# Interface substitutions in a minibinder against Culicoides CSON014539

The target was the CSON014539 protein of Culicoides, possibly a single domain of it. The site was a largely helical surface with a short connecting loop, faced by helices 1 and 4 of a 78-residue binder. No binder was made or assayed; all structures and binding effects were computed.

Target sequence: MKSFIVALTLVLAVTASPSSPPKVEFAQVIGNCAETTGVSPEIIAKVKGHDLSFDDPKGKCFEKCMCSNLGLCDSEFKLNREKFSRHPDLAEKVAEFLPQCNELKSENDCETVHMRFKCIFEKVPEIVELKALGPPQTAD

Starting binder: NSEESEKKIEAFVEAVRLMVGDDVDEELFRELKRLLKSIMDGKASISDLKSFLSRKLGLDPSFIRYMARQFRKILASQ

Predicted starting complex, target first:
Amino acid sequence: MKSFIVALTLVLAVTASPSSPPKVEFAQVIGNCAETTGVSPEIIAKVKGHDLSFDDPKGKCFEKCMCSNLGLCDSEFKLNREKFSRHPDLAEKVAEFLPQCNELKSENDCETVHMRFKCIFEKVPEIVELKALGPPQTAD
Amino acid sequence: NSEESEKKIEAFVEAVRLMVGDDVDEELFRELKRLLKSIMDGKASISDLKSFLSRKLGLDPSFIRYMARQFRKILASQ
């Protein structure tokens, strides 16, 4: 009985590979995106704190760069449902509202990403309150 | 404007703090701030900043290049 439980646990752990980037990879993505976009340190702090009240174009392109490199969005910059609903309390609300946020589109991809993030944070504020996105809250 | 430069220095330090997290010795952030002010006074260099970020804080090379560029903008605006 105990050996069966241990074996099942090992199989689940192997098949359930972590989808979160390690701390080193996350820091590299931040550095690369910050260097590429030239975004200001003030805006990086806002994005990491999930405060998207800025209008700075470099900040919006930083969001796009982060979104793509962390797998938070696809090649059409639609927000990834699985990434946004990893917290069990969020799955139903994300399934309800994310499709409508993903229909938002603007003149360029940086603005589109920014609008979609603002939309889902407004519709599902629990994402911010529960700190359900991004490391370092996932890196222990 | 020295008030504006101080605000930019504080934002710089805060960006570094966000990258390294909360479990780093607070003295390192005070050392960073002193180093930035020394560079503003011409008593230290951007090379000293890059060395501190790499050796003391272990930051990624891409972020170090980005931070060096941002601080050069602060120096150019004084």

Substitutions refer to the binder. Each mutant was built on and compared with the parent sequence, meaning the best design up to that point.

## Helix 4 and the target loop

Y66E was expected to bind more weakly than the parent sequence. The helix 4 tyrosine had packed against target A34, E35, V39, P41 and I44 and hydrogen-bonded to the V39 backbone. The mutant could not be placed reliably, plausibly because glutamate removed the ring and brought negative charge near E35.

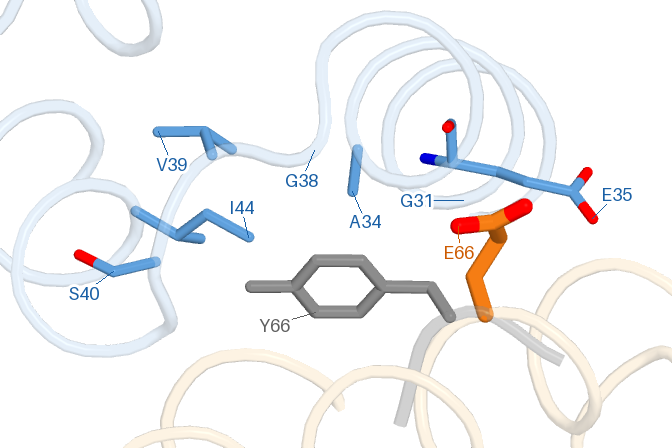
Y66E overlaid on the earlier pose near target A34, E35 and V39, with the old side chain gray, the new one orange and target residues blue. Each close-up shows one of several predicted models, with close polar atoms joined by dashes; the description keeps to bonds found in a majority of the models.

The predicted effect of Y66E/R69M was unfavorable. Besides replacing the tyrosine, it removed the arginine that hydrogen-bonded to the target E35 backbone. The binding mode remained uncertain, so methionine offered no evident rescue.

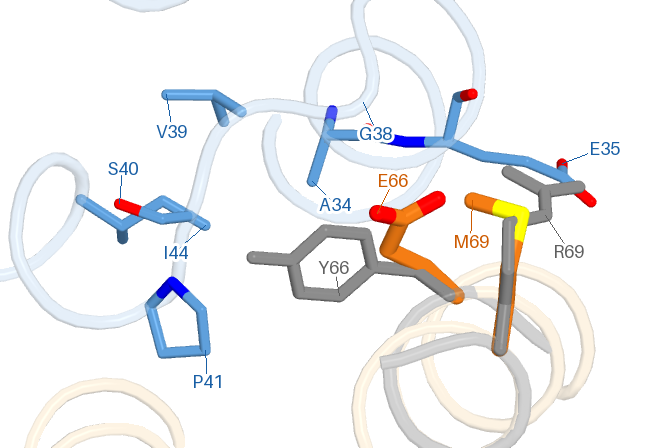
Y66E/R69M overlaid on the earlier pose near target E35, V39 and P41.

## Helices 1 and 4 around target P41

Taken together, L18D/Q70R were predicted to bind less tightly than the parent sequence. Binder L18 had rested on target A45 and K48, and Q70 on P41. Charges may have suited these packing positions poorly, but no dependable pose emerged to test that explanation.

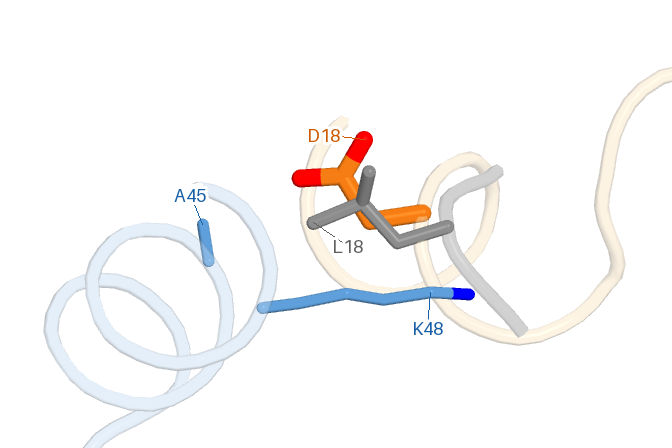
L18D overlaid on the earlier pose beside target A45 and K48.

Introduced into the parent sequence, F12M/L18A produced a modelled gain in binding and was carried forward. Binder F12 had lacked a steady contact, whereas flexible M12 reached target P41; the smaller A18 still touched K48. Binder R69 lost its backbone hydrogen bond to target E35, and a like-charge approach between binder K73 and target K58 disappeared. The helices may have seated better, although neither substitution could be credited alone.

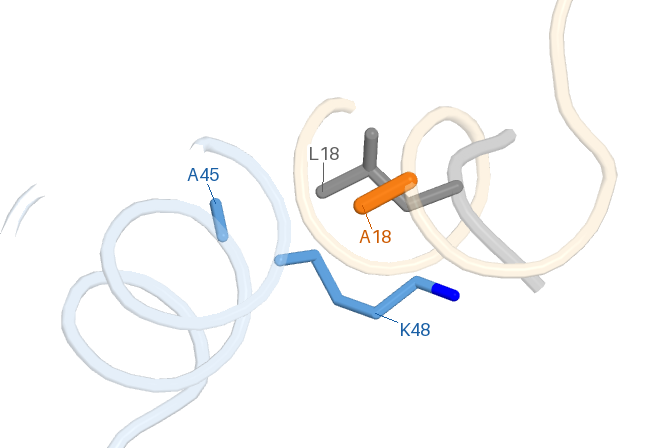
L18A beside target A45 and K48.

Where Y66W was made, predicted affinity fell sharply. Tryptophan remained aromatic, yet gave no reliable pose. With the glutamate result, this suggested that the surface around target A34, V39 and I44 required tyrosine's particular shape and hydrogen bonding.

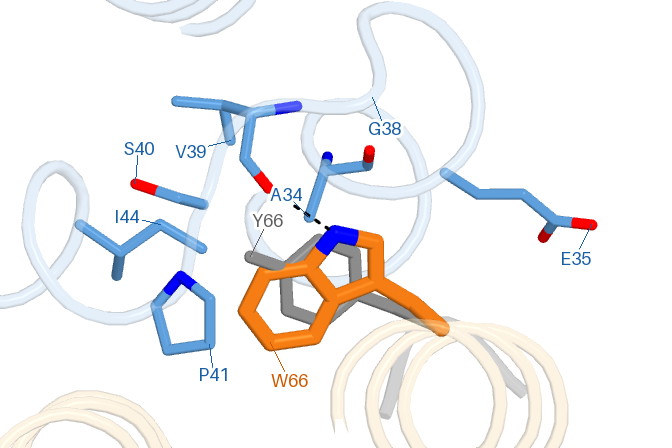
Y66W near target A34, V39, P41 and I44.

For A11T/R69Y, binding was expected to be weaker. Threonine kept the alanine's contact with target E42 and added P41, while Y69 made no steady contact in place of the salt bridge that R69 now formed with E35. Either crowding at position 11 or the lost charge pair could have been responsible.

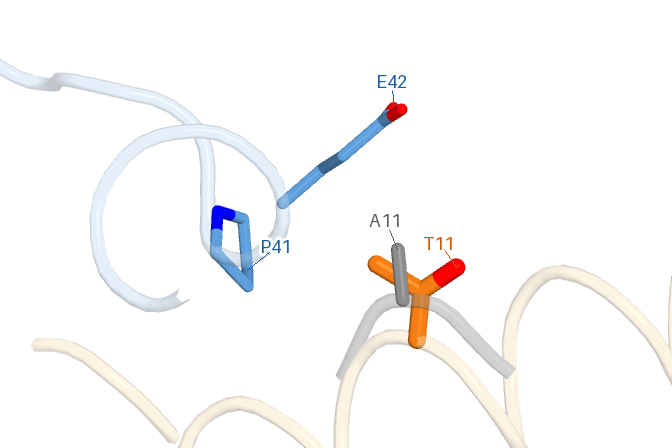
A11T beside target P41 and E42.

The computed effect of S77A was neutral, and serine was retained. Neither side chain at this end of helix 4 steadily touched the target, which probably explained the indifference.

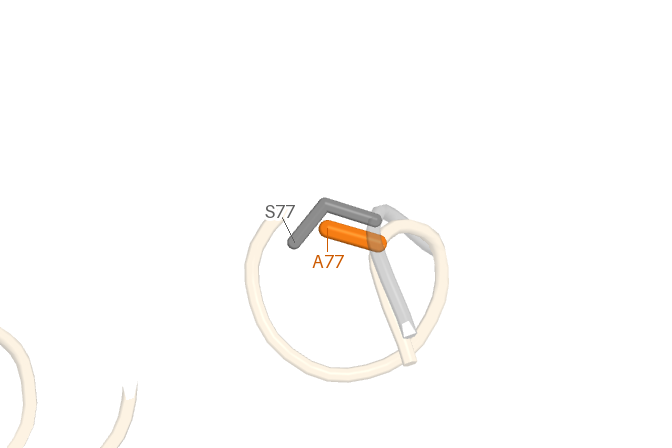
S77A, with no target residue close enough to be drawn.

Taken alone, A11M was predicted to bind far less tightly. Alanine had sat against target E42, and the methionine mutant had no well-defined pose. Helix 1 apparently passed too close to the target here to admit a long side chain.

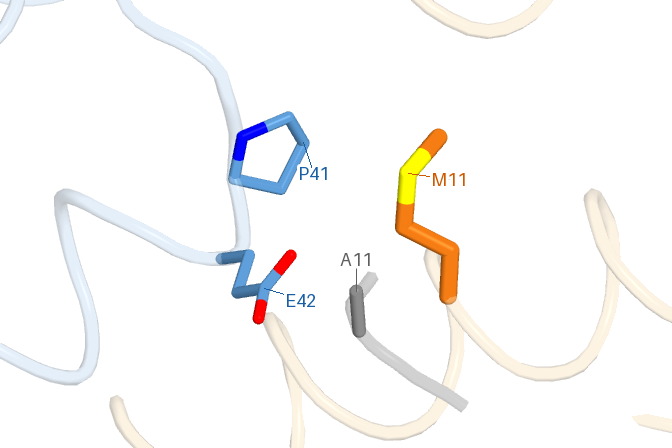
A11M beside target P41 and E42.

Introducing E14W/A18T produced a large predicted loss in binding. Binder E14 had only grazed target A45, and A18 had packed on K48. A bulky indole or a branched threonine could have disturbed helix 1, but the uncertain pose left the cause open.

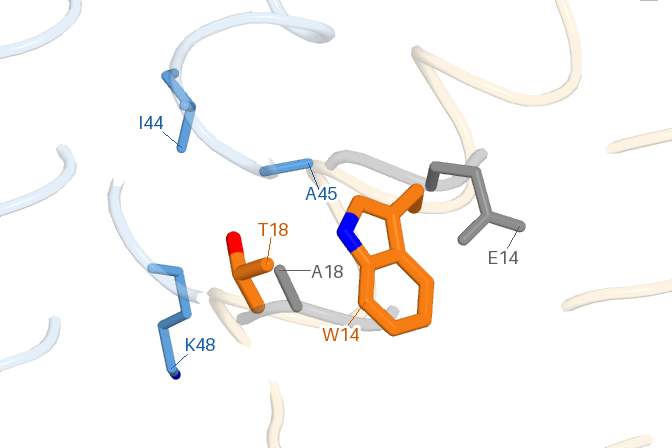
E14W/A18T near target I44, A45 and K48.

With M12F/R69K, modelled affinity slipped. The restored phenylalanine only brushed target P41, where methionine had packed, and lysine did not maintain the E35 salt bridge despite its charge. This was consistent with methionine fitting better at position 12, although the two losses were not separated.

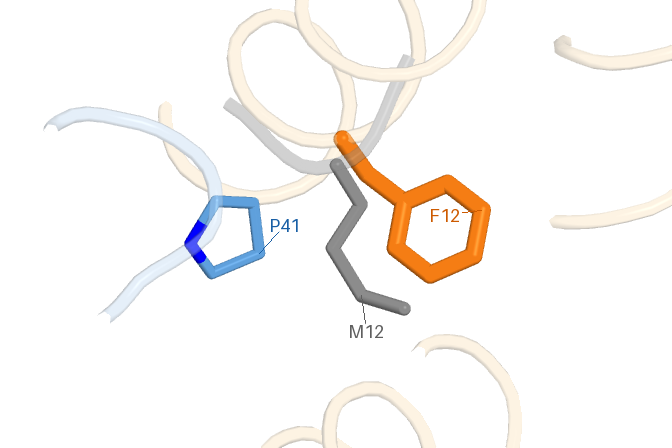
M12F beside target P41.

## The target A27–I30 patch and the helix 1 edge

M19F was expected to bind more weakly. Phenylalanine touched target A27 and I30 just as methionine had, and binder A15 gained contact with I44. The contacts did not explain the decline; the rigid ring may have fitted this patch less well.

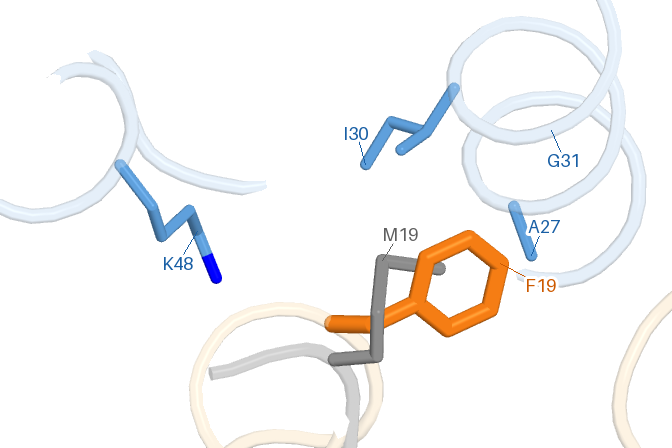
M19F beside target A27 and I30.

The predicted effect of D60P was strongly favorable, and it entered the parent sequence. In the loop before helix 4, proline packed on target A27 and Q28, as aspartate had. Binder S62 gained a hydrogen bond to the target N32 backbone, while R69 lost its E35 salt bridge, which was therefore dispensable here. Proline probably stiffened the loop and spared the cost of partly burying a charge.

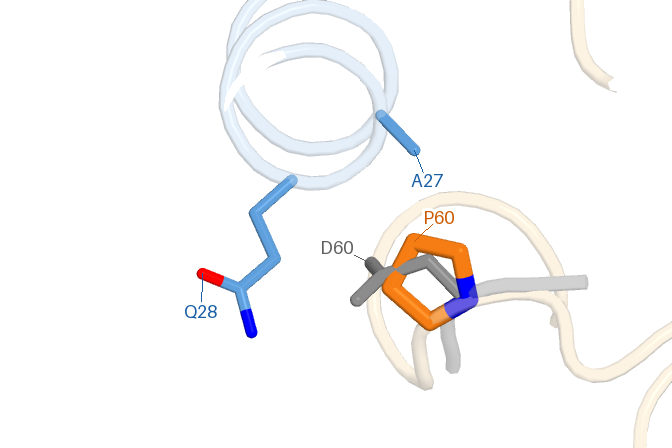
D60P beside target A27 and Q28.

On its own, E14M was predicted to bind about as tightly as the parent sequence and was not kept. Methionine packed on target A45, which glutamate had scarcely reached, but extra contact at this edge seemed to be worth little.

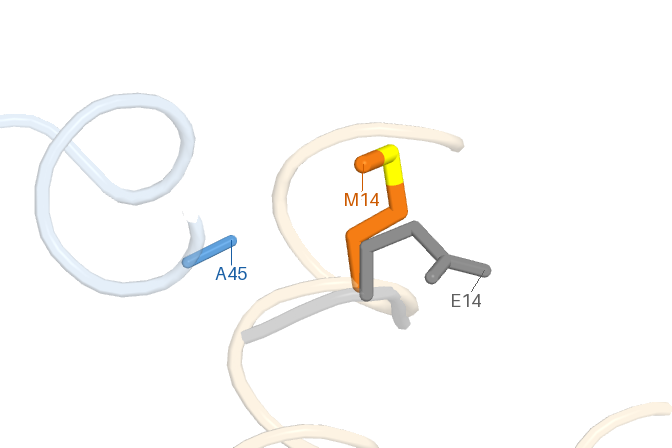
E14M beside target A45.

Introduced together, M19V/Q70Y produced a computed gain in binding and became the parent sequence. Valine kept the contacts with target A27 and I30, and tyrosine took over those with P41. Binder F63 now reached target I30, and the V20 backbone hydrogen-bonded to target K23. Binder S62 exchanged its hydrogen bonds with target N32 for one to the Q28 backbone. Compact valine may have allowed closer seating, and an aromatic face generally suits proline, but their contributions were unresolved.

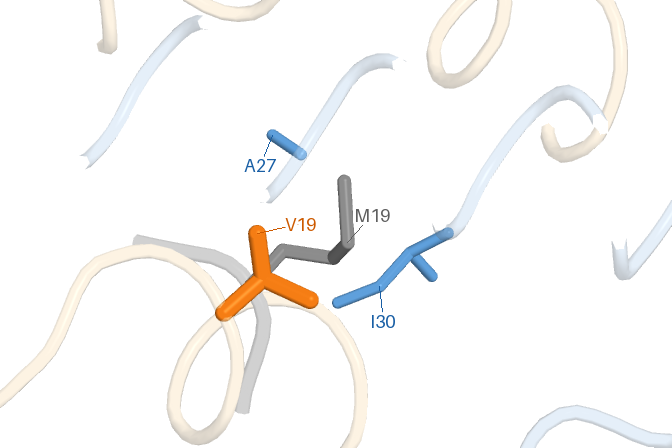
M19V beside target A27 and I30.

## Packing near target G31 and P41

Where A15N/D23E was made, predicted affinity dropped steeply. Asparagine kept the alanine's contact with target P41 and added a hydrogen bond to its backbone, while binder E23 preserved the salt bridge to target K23. However, V19 lost target I30 and Y66 stopped packing on E35, suggesting that the larger side chain at position 15 had displaced the binder.

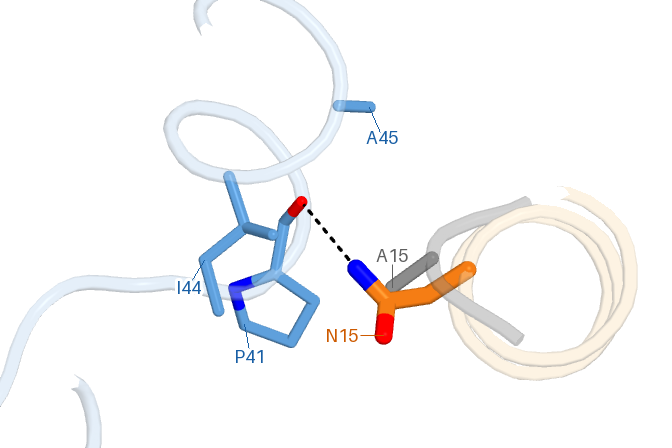
A15N near target P41, I44 and A45.

For A11V/F63D, binding was expected to be far weaker, and no trustworthy pose was obtained. Valine enlarged the alanine facing target E42, while aspartate replaced the ring covering I30 and G31. Crowding and a charge on a nonpolar patch were both plausible causes.

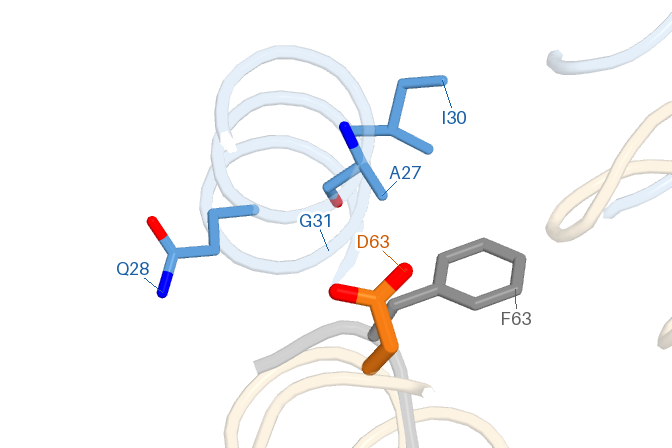
F63D near target A27, I30 and G31.

The modelled effect of A15L/Y70M was strongly unfavorable. Both new residues still touched target P41, and leucine also reached I44. As in the asparagine mutant, binder V19 lost target I30 and Y66 its packing on E35. The repetition pointed to bulk at position 15, although losing the Y70 ring may have contributed.

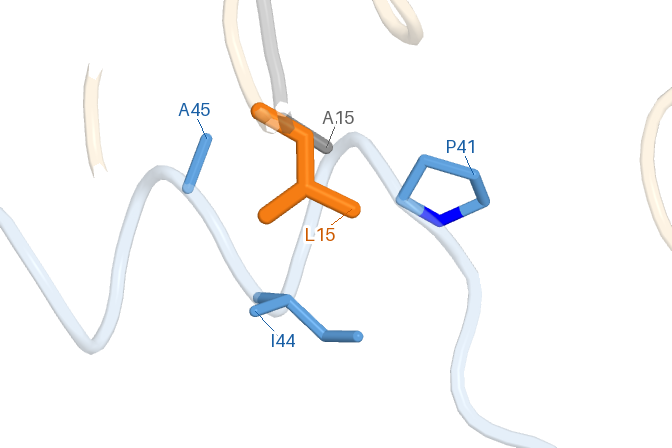
A15L near target P41, I44 and A45.

Taken as a pair, F63I/R65K were predicted to bind much less tightly. Isoleucine touched target A27 and G31 but left I30, and lysine packed on E35 without arginine's salt bridge. Helix 1 also appeared to shift: binder A11 lost target E42, and A18 moved from K48 to P41. New backbone hydrogen bonds, from binder V19 to target K48 and Y66 to E35, evidently did not compensate.

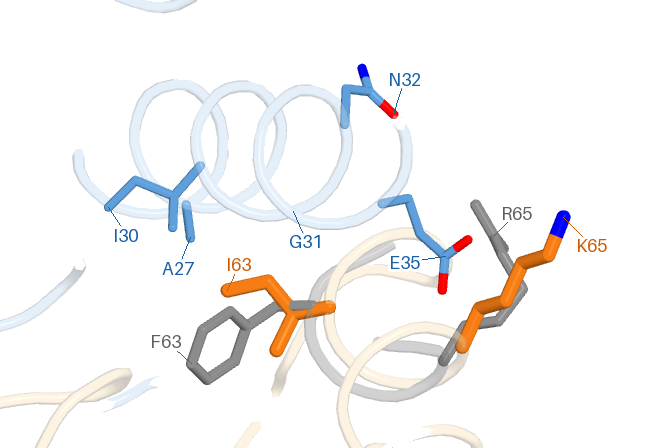
F63I/R65K near target I30, G31 and E35.

## What the target favored

The best design carried F12M/L18A/M19V/D60P/Q70Y. It had a confidently modelled interface and was predicted to bind far better than the starting binder.

Final binder: NSEESEKKIEAMVEAVRAVVGDDVDEELFRELKRLLKSIMDGKASISDLKSFLSRKLGLPPSFIRYMARYFRKILASQ

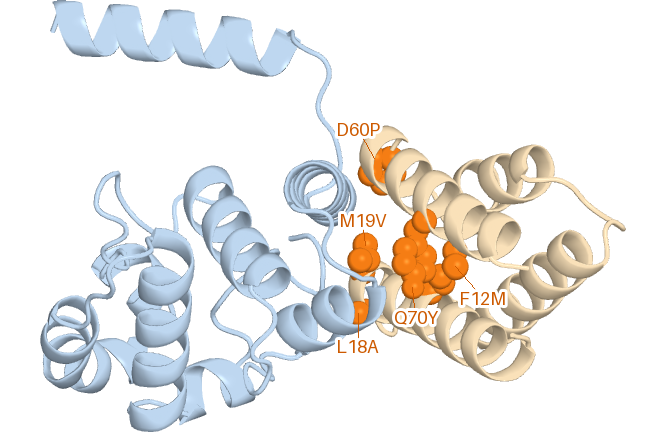
The final complex, with the target pale blue, the binder pale orange and side chains that differ from the start as orange spheres.

On helix 4, the predictions favored tyrosine at binder position 66, lying between target A34, E35, P41 and I44 and bonding to the V39 backbone. The preceding loop favored proline at position 60, the clearest single gain. Evidence from paired substitutions supported an aromatic F63 over target I30 and G31, R65 salt-bridged to E35, and Y70 against P41.

On helix 1, the predictions favored alanine at positions 11, 15 and 18, flexible methionine at 12 against target P41, and a compact aliphatic residue at 19 against A27 and I30, though much of this also rested on pairs. Binder positions 14 and 77 offered no gain in the substitutions tried. The models argued against added bulk where helix 1 approached the target closely, acidic replacements for the helix 4 rings, and tryptophan at position 66. A new local contact did not make up for disrupted packing elsewhere.